# Reshaping a nanobody against a pterin dehydratase surface

The nanobody covers a largely helical face of a putative pterin-4-alpha-carbinolamine dehydratase from a Xanthomonadales bacterium. Alanines and larger nonpolar side chains make up much of this surface, with a loop at its edge. Every structure and binding effect described here is computed, and none is measured.

Target sequence: MTELAKMHCQARQGEADRLPKSETHRWLAELPRWELSADGHSIVRNFKFPDFLTAVAFVNVLAAMAEAENHHPDLELGYGRCSVHFNTHDVGGLSLNDFICASKTDALYAASGADRE

Starting nanobody: QVQLQQSGGGLVQAGGSLRLSCAASGRTDDILLMGWFRQAPGKEREFVGGIFWIGGATTYADSVRGRFTISRDDAKATVYLQMNSLKPEDTAVYYCATITLELILSGGGDLLIWGQGTQVTVSS

Predicted structure:
Amino acid sequence: MTELAKMHCQARQGEADRLPKSETHRWLAELPRWELSADGHSIVRNFKFPDFLTAVAFVNVLAAMAEAENHHPDLELGYGRCSVHFNTHDVGGLSLNDFICASKTDALYAASGADRE
Amino acid sequence: QVQLQQSGGGLVQAGGSLRLSCAASGRTDDILLMGWFRQAPGKEREFVGGIFWIGGATTYADSVRGRFTISRDDAKATVYLQMNSLKPEDTAVYYCATITLELILSGGGDLLIWGQGTQVTVSS
Repeated sequence: MTELAKMHCQARQGEADRLPKSETHRWLAELPRWELSADGHSIVRNFKFPDFLTAVAFVNVLAAMAEAENHHPDLELGYGRCSVHFNTHDVGGLSLNDFICASKTDALYAASGADRE
Repeated sequence: QVQLQQSGGGLVQAGGSLRLSCAASGRTDDILLMGWFRQAPGKEREFVGGIFWIGGATTYADSVRGRFTISRDDAKATVYLQMNSLKPEDTAVYYCATITLELILSGGGDLLIWGQGTQVTVSS
């Protein structure tokens, strides 16, 4: 669903802003390509690309979105692939920001035409 | 904001070629991606090809790879779609689209600004 992609990240802090497990599963159901990390504190998606330069180009577009939202992923970048990890350090786990940015990342990937999956 | 103006298109015989243009105007320093989509009658709009503005990497749908080529003129903020070896299946309205930093910053619903559309008809 694109409702997350229409939302805007906000400053998140403390346990009150950390998503409970039930809310995490509810939002994750709307992002079927994203997986919860083993410790439950991050969400991750692996993106595929035809080559290294296309992966780098996508990372530059993703970086523009992250800077605009003031909410930044951790990235693992290699030939033809990029793993994107979102978490919210200031809440010690996941906040709504992580799901908002994941949804926007999916939309950017689809619009770029780099989708190899 | 950015506006997109398309040109080119028309009727061509199978095996022929056409070149489409899409010129961006307004705040063009904001462009991150430009690309092309197409929509045949009764079908969903589908991605054709795109170009990342920084670095110039291109992407193509499998159905057009090897036949269509995207290029750009940075000074004119213009992207081109060279369509070769055209088939009747390529008949569609072609739309250019762009992703800009302003759209990402606004948090709005659509990440894309669309051109007006250009009809391409390939006869057998």

Residues are numbered sequentially along each chain, without an antibody scheme. Each design is built from and compared with the incumbent, the best design so far.

## F52Q

What happens when glutamine replaces the binder's Phe52 in CDR2?

Result: The modelled interface deteriorates sharply, and the starting design stays. Phe52 rests against the target's Ala57, Phe58, Val61 and Ser112, whereas the glutamine design cannot be placed with confidence. A polar amide is probably a poor cover for this mostly nonpolar patch.

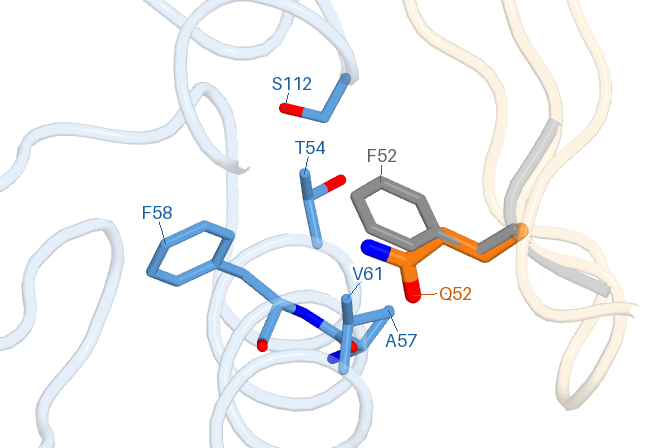
F52Q laid onto the earlier design's pose near target Ala57, Phe58 and Val61, with the old side chain gray, the new one orange and target residues blue. Here and below, any dashes link polar atoms that lie close in one sampled model; the text counts only contacts that most of the models share.

## F52H

How does histidine fare at the same position?

Result: The modelled interface deteriorates, again with no reliable pose, so Phe52 remains. Histidine keeps a flat ring but is smaller and more polar, which suggests that ring shape alone is insufficient.

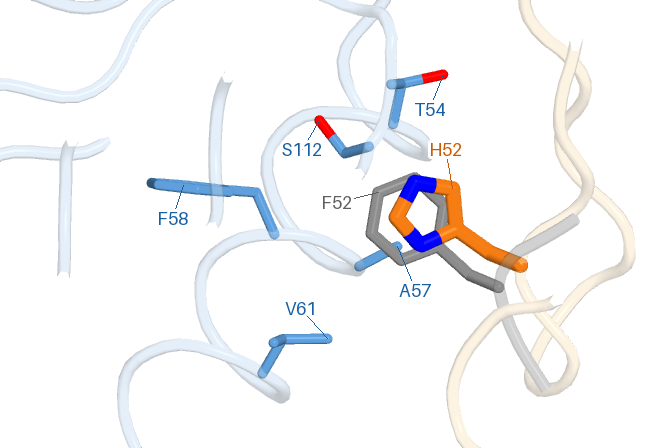
F52H beside target Ala57, Phe58, Val61 and Ser112.

## G107A

What does adding a methyl group to the binder's Gly107 in CDR3 do?

Result: The modelled interface improves, making this design the incumbent. Glycine grazes the target's Ala5, Lys6, His8 and Lys104, while alanine brushes only His8. These contacts do not explain the gain.

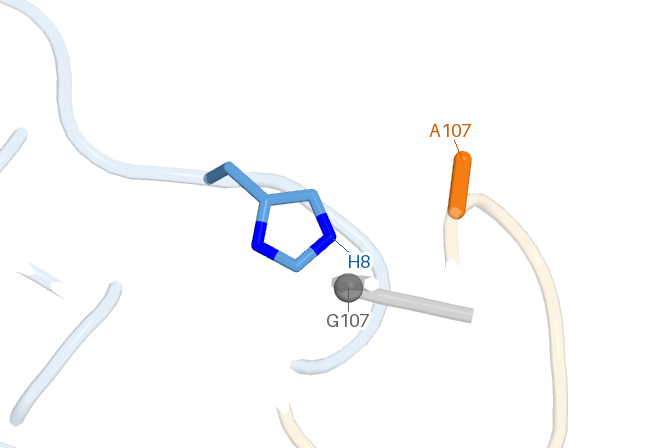
G107A near target His8, with the old binder laid onto the new pose.

## F52M and I104W

What follows from methionine at binder position 52 together with tryptophan at 104 in CDR3?

Result: A large deterioration of the modelled interface rules out the pair. The binder's Phe52 covers its nonpolar patch and Ile104 lies against the target's Met65 and Leu108, but the new design has no dependable pose. Methionine may cover less well than a ring, or tryptophan may be too bulky; the effects cannot be separated.

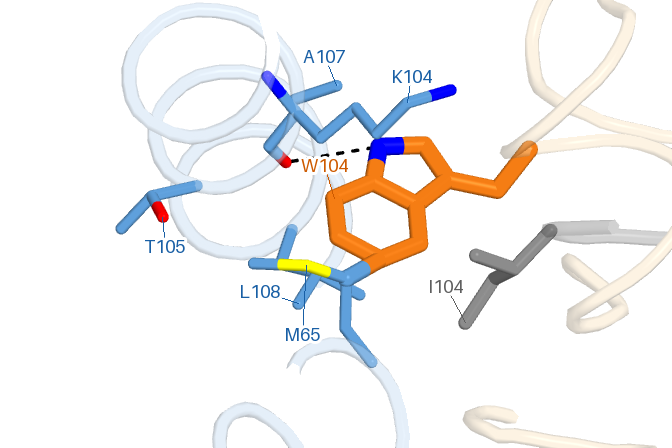
I104W among target Met65, Lys104, Ala107 and Leu108.

## A57V

What is the effect of valine in place of the binder's Ala57 in CDR2?

Result: This change improves the modelled interface and is kept. Alanine scarcely reaches the target's Leu53, Thr54 and Ala57, while valine packs against them, its branched side chain plausibly filling spare room.

Elsewhere, the binder's Gly108 gains a backbone hydrogen bond with the target's Lys6. The binder's Arg65 no longer sits near the like-charged target Arg116, and binder Leu111 leaves target Ala107.

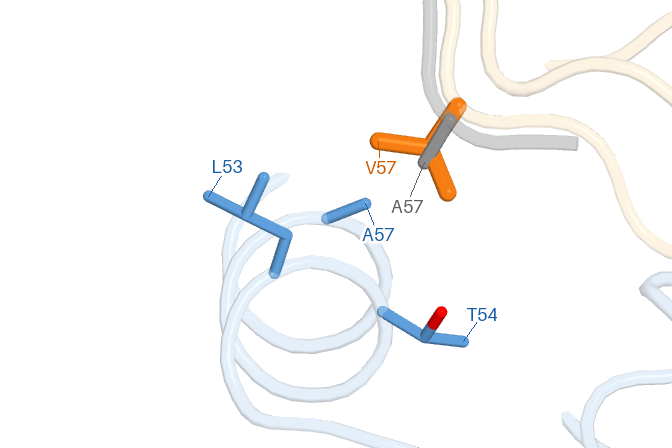
A57V against target Leu53, Thr54 and Ala57.

## L111D and L112H

What if these neighbouring CDR3 leucines become aspartate and histidine?

Result: The modelled interface improves, and both changes are carried forward. In the incumbent, the binder's Leu111 touches the target's Met1 and Leu112 packs against Ala111. Asp111 has no lasting contact, and His112 only skims the target's Ala111.

The surrounding packing shifts too: binder Leu33 moves from target Val61 to Ala111, and binder Ile104 gains Leu108, while binder Leu32 and Phe47 lose contacts. The benefit may be indirect, and this design cannot assign it to either change.

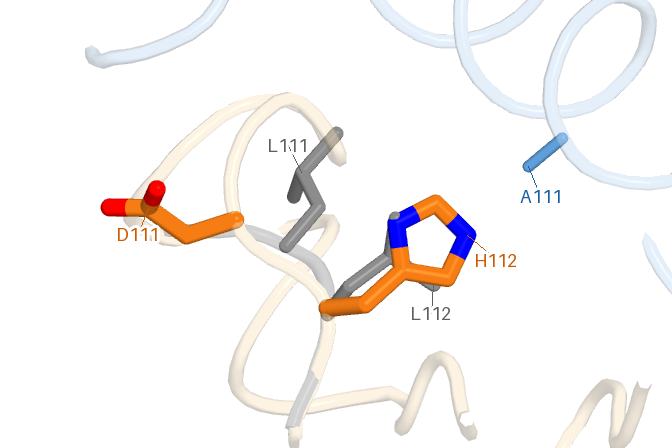
L111D and L112H near target Ala111, with the old binder laid onto the new pose.

## I54V

What comes of shortening the binder's Ile54 in CDR2 to valine?

Result: The modelled interface is essentially unchanged, so the incumbent stands. Isoleucine just reaches the target's Asn60 and valine makes no steady contact. That light touch apparently contributes little.

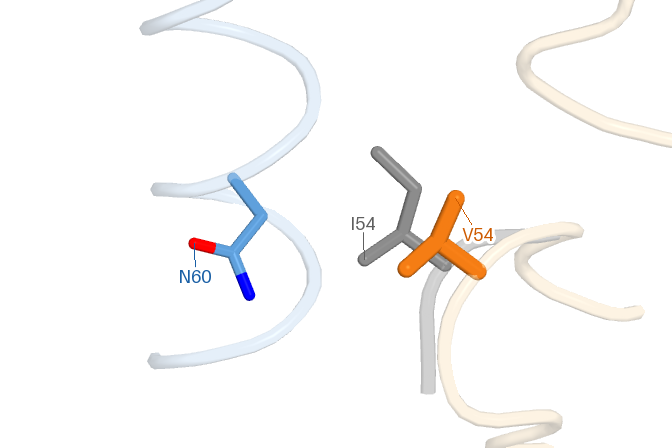
I54V near target Asn60.

## G109D

How does the design respond to aspartate at the binder's Gly109 in CDR3?

Result: With aspartate the modelled interface deteriorates, and glycine is retained. Glycine has no stable contact, while aspartate brushes the target's Lys6 without forming a salt bridge. Lost backbone freedom could outweigh so faint an encounter.

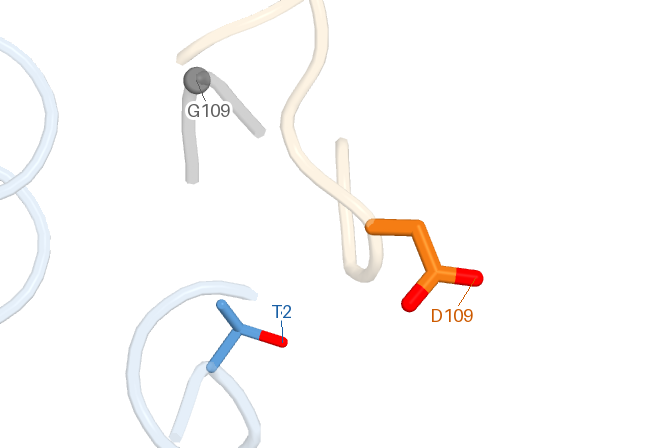
G109D near target Thr2, with the old binder laid onto the new pose.

## G108A

What about alanine at the adjacent binder position, Gly108?

Result: The modelled interface deteriorates, and the change is dropped. Glycine lightly touches the target's Ala5, and alanine keeps no steady contact. Binder Phe47 and Ala107 gain packing on target Ser112 and Lys6, respectively, to no net benefit. The loop may need a bend that glycine adopts more easily.

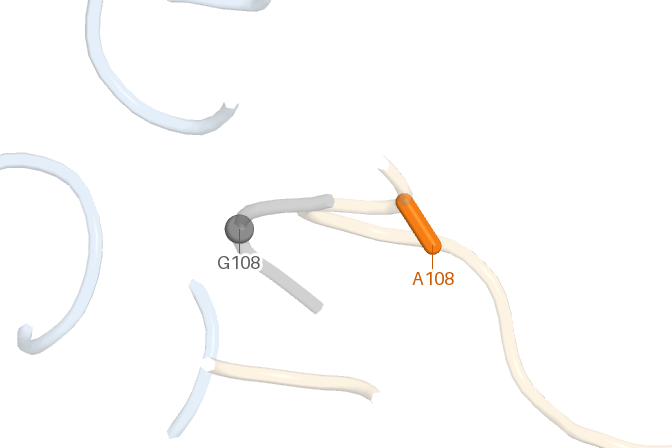
G108A with the old binder laid onto the new pose and no target residue close enough to draw.

## T59D and G109S

How does aspartate at the binder's Thr59, in CDR2, combine with serine at 109?

Result: Together they make the modelled interface deteriorate markedly, and neither is kept. Thr59 hydrogen-bonds to the backbone of the target's Ser112 and packs against Gly113 and Ala114. Asp59 exchanges all this for a salt bridge with Arg116. The binder's Ser109 grazes target Met1 and Ala107, which glycine does not. Either change could be responsible, but the salt bridge does not rescue the pair.

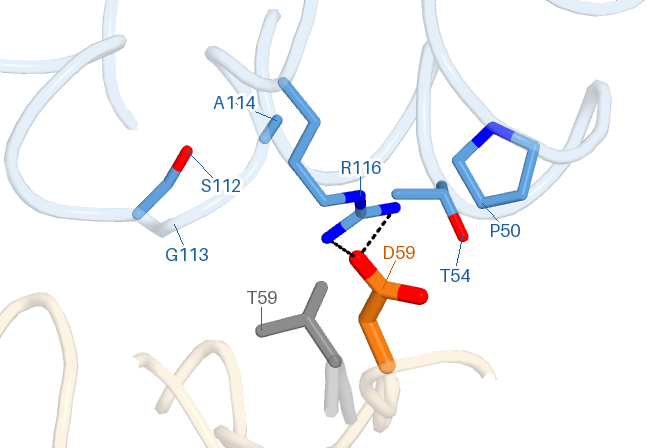
T59D near target Ser112, Gly113, Ala114 and Arg116.

## L33F and V57T

What happens with phenylalanine at the binder's Leu33, in CDR1, and threonine at Val57?

Result: The modelled interface deteriorates, leaving the incumbent in place. Phe33 keeps leucine's contact with the target's Ser112 but loses Ala111. Thr57, which swaps a valine methyl for a hydroxyl, keeps the target's Leu53 and Ala57 but loses Thr54. Binder Phe52 also leaves target Phe58, and binder Thr59 loses its hydrogen bond. Thinner packing is a likely cause, though neither change is isolated.

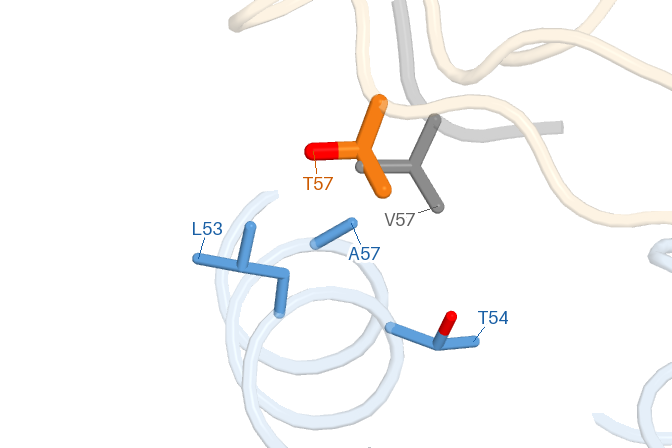
V57T beside target Leu53, Thr54 and Ala57.

## D111L

What does returning the binder's Asp111 to leucine do, with His112 still present?

Result: Reversion makes the modelled interface deteriorate, so aspartate stays. Leucine packs against the target's Ala107, where aspartate has no steady partner. However, binder Leu33 shifts from target Ala111 back to Val61, and binder Leu105 loses a backbone hydrogen bond to target His8. Aspartate is therefore favored in this setting, perhaps through how it positions the loop.

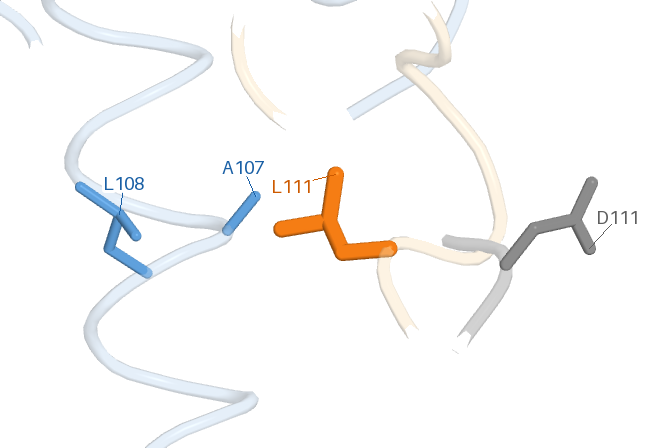
D111L next to target Ala107 and Leu108.

## G108E

How does glutamate fare in place of the binder's Gly108?

Result: The modelled interface deteriorates and the incumbent holds. Glycine's faint contact with the target's Ala5 becomes an equally faint one with Lys6. A backbone hydrogen bond to target Lys104 passes from binder Leu105 to Ile104. Alanine's similar outcome suggests that losing glycine matters more than adding charge.

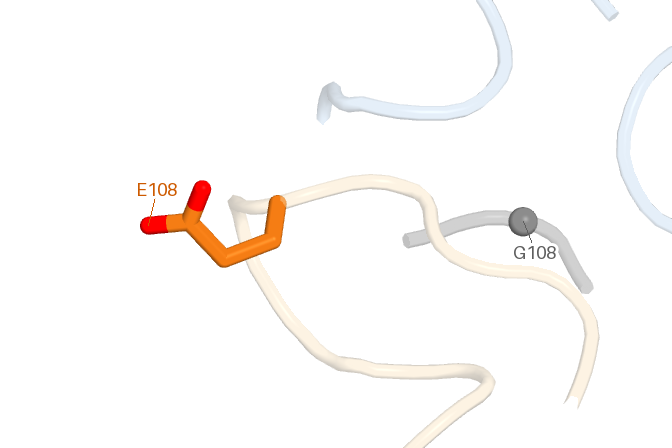
G108E with the old binder laid onto the new pose and no target residue within drawing range.

## L105M

What follows when the binder's Leu105 in CDR3 becomes methionine?

Result: The modelled interface holds about level, and leucine stays. Both side chains lie against the target's Ala68 and Glu69, and both backbones hydrogen-bond to Lys104. The bond to target His8 disappears while binder Ile104 gains one to Lys104. This site seems to accept either medium-sized nonpolar side chain.

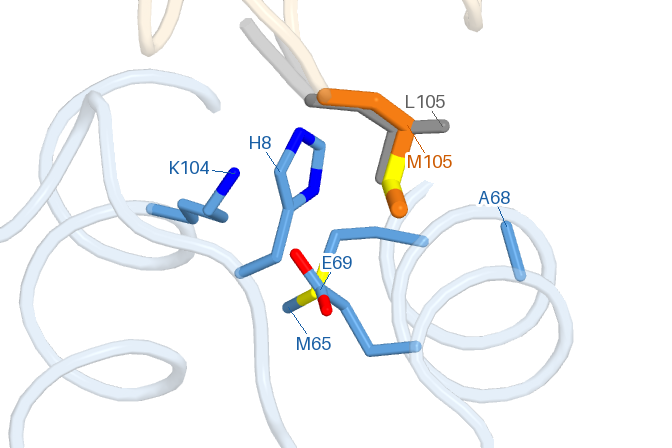
L105M among target His8, Met65, Ala68, Glu69 and Lys104.

## L33Y and L101R

What is the effect of tyrosine at binder position 33 with arginine at 101 in CDR3?

Result: The modelled interface deteriorates severely, and both changes are discarded. Tyr33 still packs against the target's Ser112 and adds a hydrogen bond to its backbone, but loses Ala111. Leu101 rests on the target's Ala68, whereas Arg101 finds no steady partner. Binder Thr59 also loses its contacts. An alanine surface offers arginine's charge little, although tyrosine's bulk could equally be at fault.

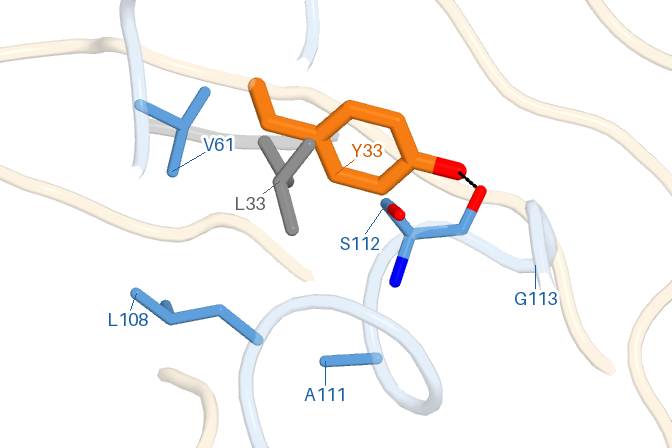
L33Y near target Val61, Leu108, Ala111 and Ser112.

## V57F and G108Y

What do aromatic rings at binder positions 57 and 108 bring?

Result: They bring a steep deterioration of the modelled interface and are not kept. Phe57 touches the target's Leu53 and Ala57 but loses valine's contact with Thr54. Tyr108 loses glycine's light touch on Ala5. Binder Thr59 sheds its packing, and binder Leu105 its bond to target Lys104. Since other replacements of Gly108 also fare worse, Phe57 cannot be blamed alone.

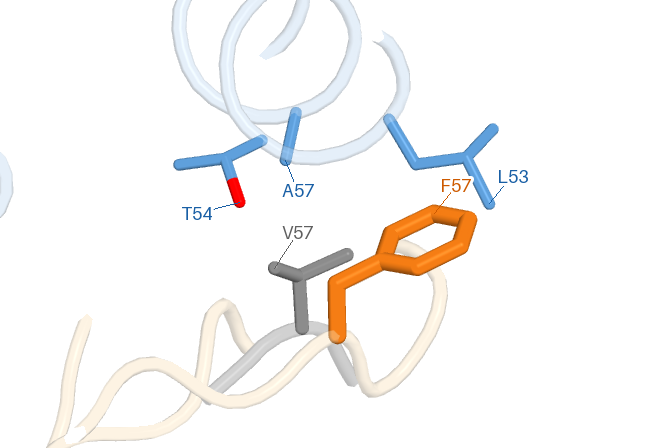
V57F beside target Leu53, Thr54 and Ala57.

## I99V and A107G

What happens in CDR3 when the binder's Ile99 becomes valine and Ala107 returns to glycine?

Result: The modelled interface improves, and this design becomes the incumbent. Ile99 packs against the target's Ala111, which valine only grazes. The binder's Ala107 brushes target Ala5 and Lys6, while Gly107 forms a backbone-to-backbone hydrogen bond with Ala5. That bond may help, but neither change is isolated, and the earlier gain from alanine suggests that position 107 depends on context. Binder Thr59 loses its hydrogen bond and packing, so these appear dispensable here.

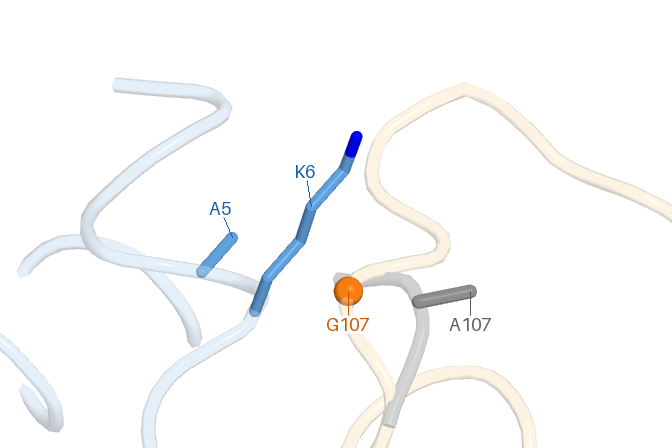
A107G near target Ala5 and Lys6.

## What this target wants

The last incumbent is the best design overall. It carries A57V, I99V, L111D and L112H, and its modelled interface is confidently placed and greatly improved over the start.

Final nanobody: QVQLQQSGGGLVQAGGSLRLSCAASGRTDDILLMGWFRQAPGKEREFVGGIFWIGGVTTYADSVRGRFTISRDDAKATVYLQMNSLKPEDTAVYYCATVTLELILSGGGDDHIWGQGTQVTVSS

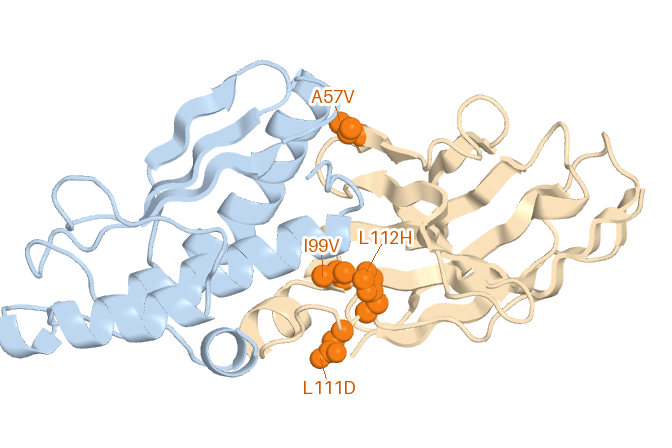
The final complex, with the target pale blue, the binder pale orange and side chains that differ from the start as orange spheres.

The predictions favor a nonpolar core in CDR2. The binder's Phe52 covers the target's Thr54, Ala57, Phe58, Val61 and Ser112, and polar replacements fare poorly. Beside it, compact, branched Val57 suits the target's Leu53, Thr54 and Ala57.

Medium-sized aliphatic side chains carry much of the rest: binder Leu33 on target Ala111 and Ser112, Leu101 on Ala68, Ile104 on Met65, Ala107 and Leu108, and leucine or methionine at 105 on Ala68 and Glu69. Designs with aromatics at binder positions 33, 57 or 104, or arginine at 101, fare worse, though each also carries another change.

Further along the binder's CDR3, the predictions favor glycine at 108 and 109, and aspartate over leucine at 111 alongside His112. Backbone hydrogen bonds link this loop to the target's Ala5 and Lys104. They argue against giving up those glycines for acidic side chains aimed at the target's Lys6, or assuming that an extra contact raises predicted affinity.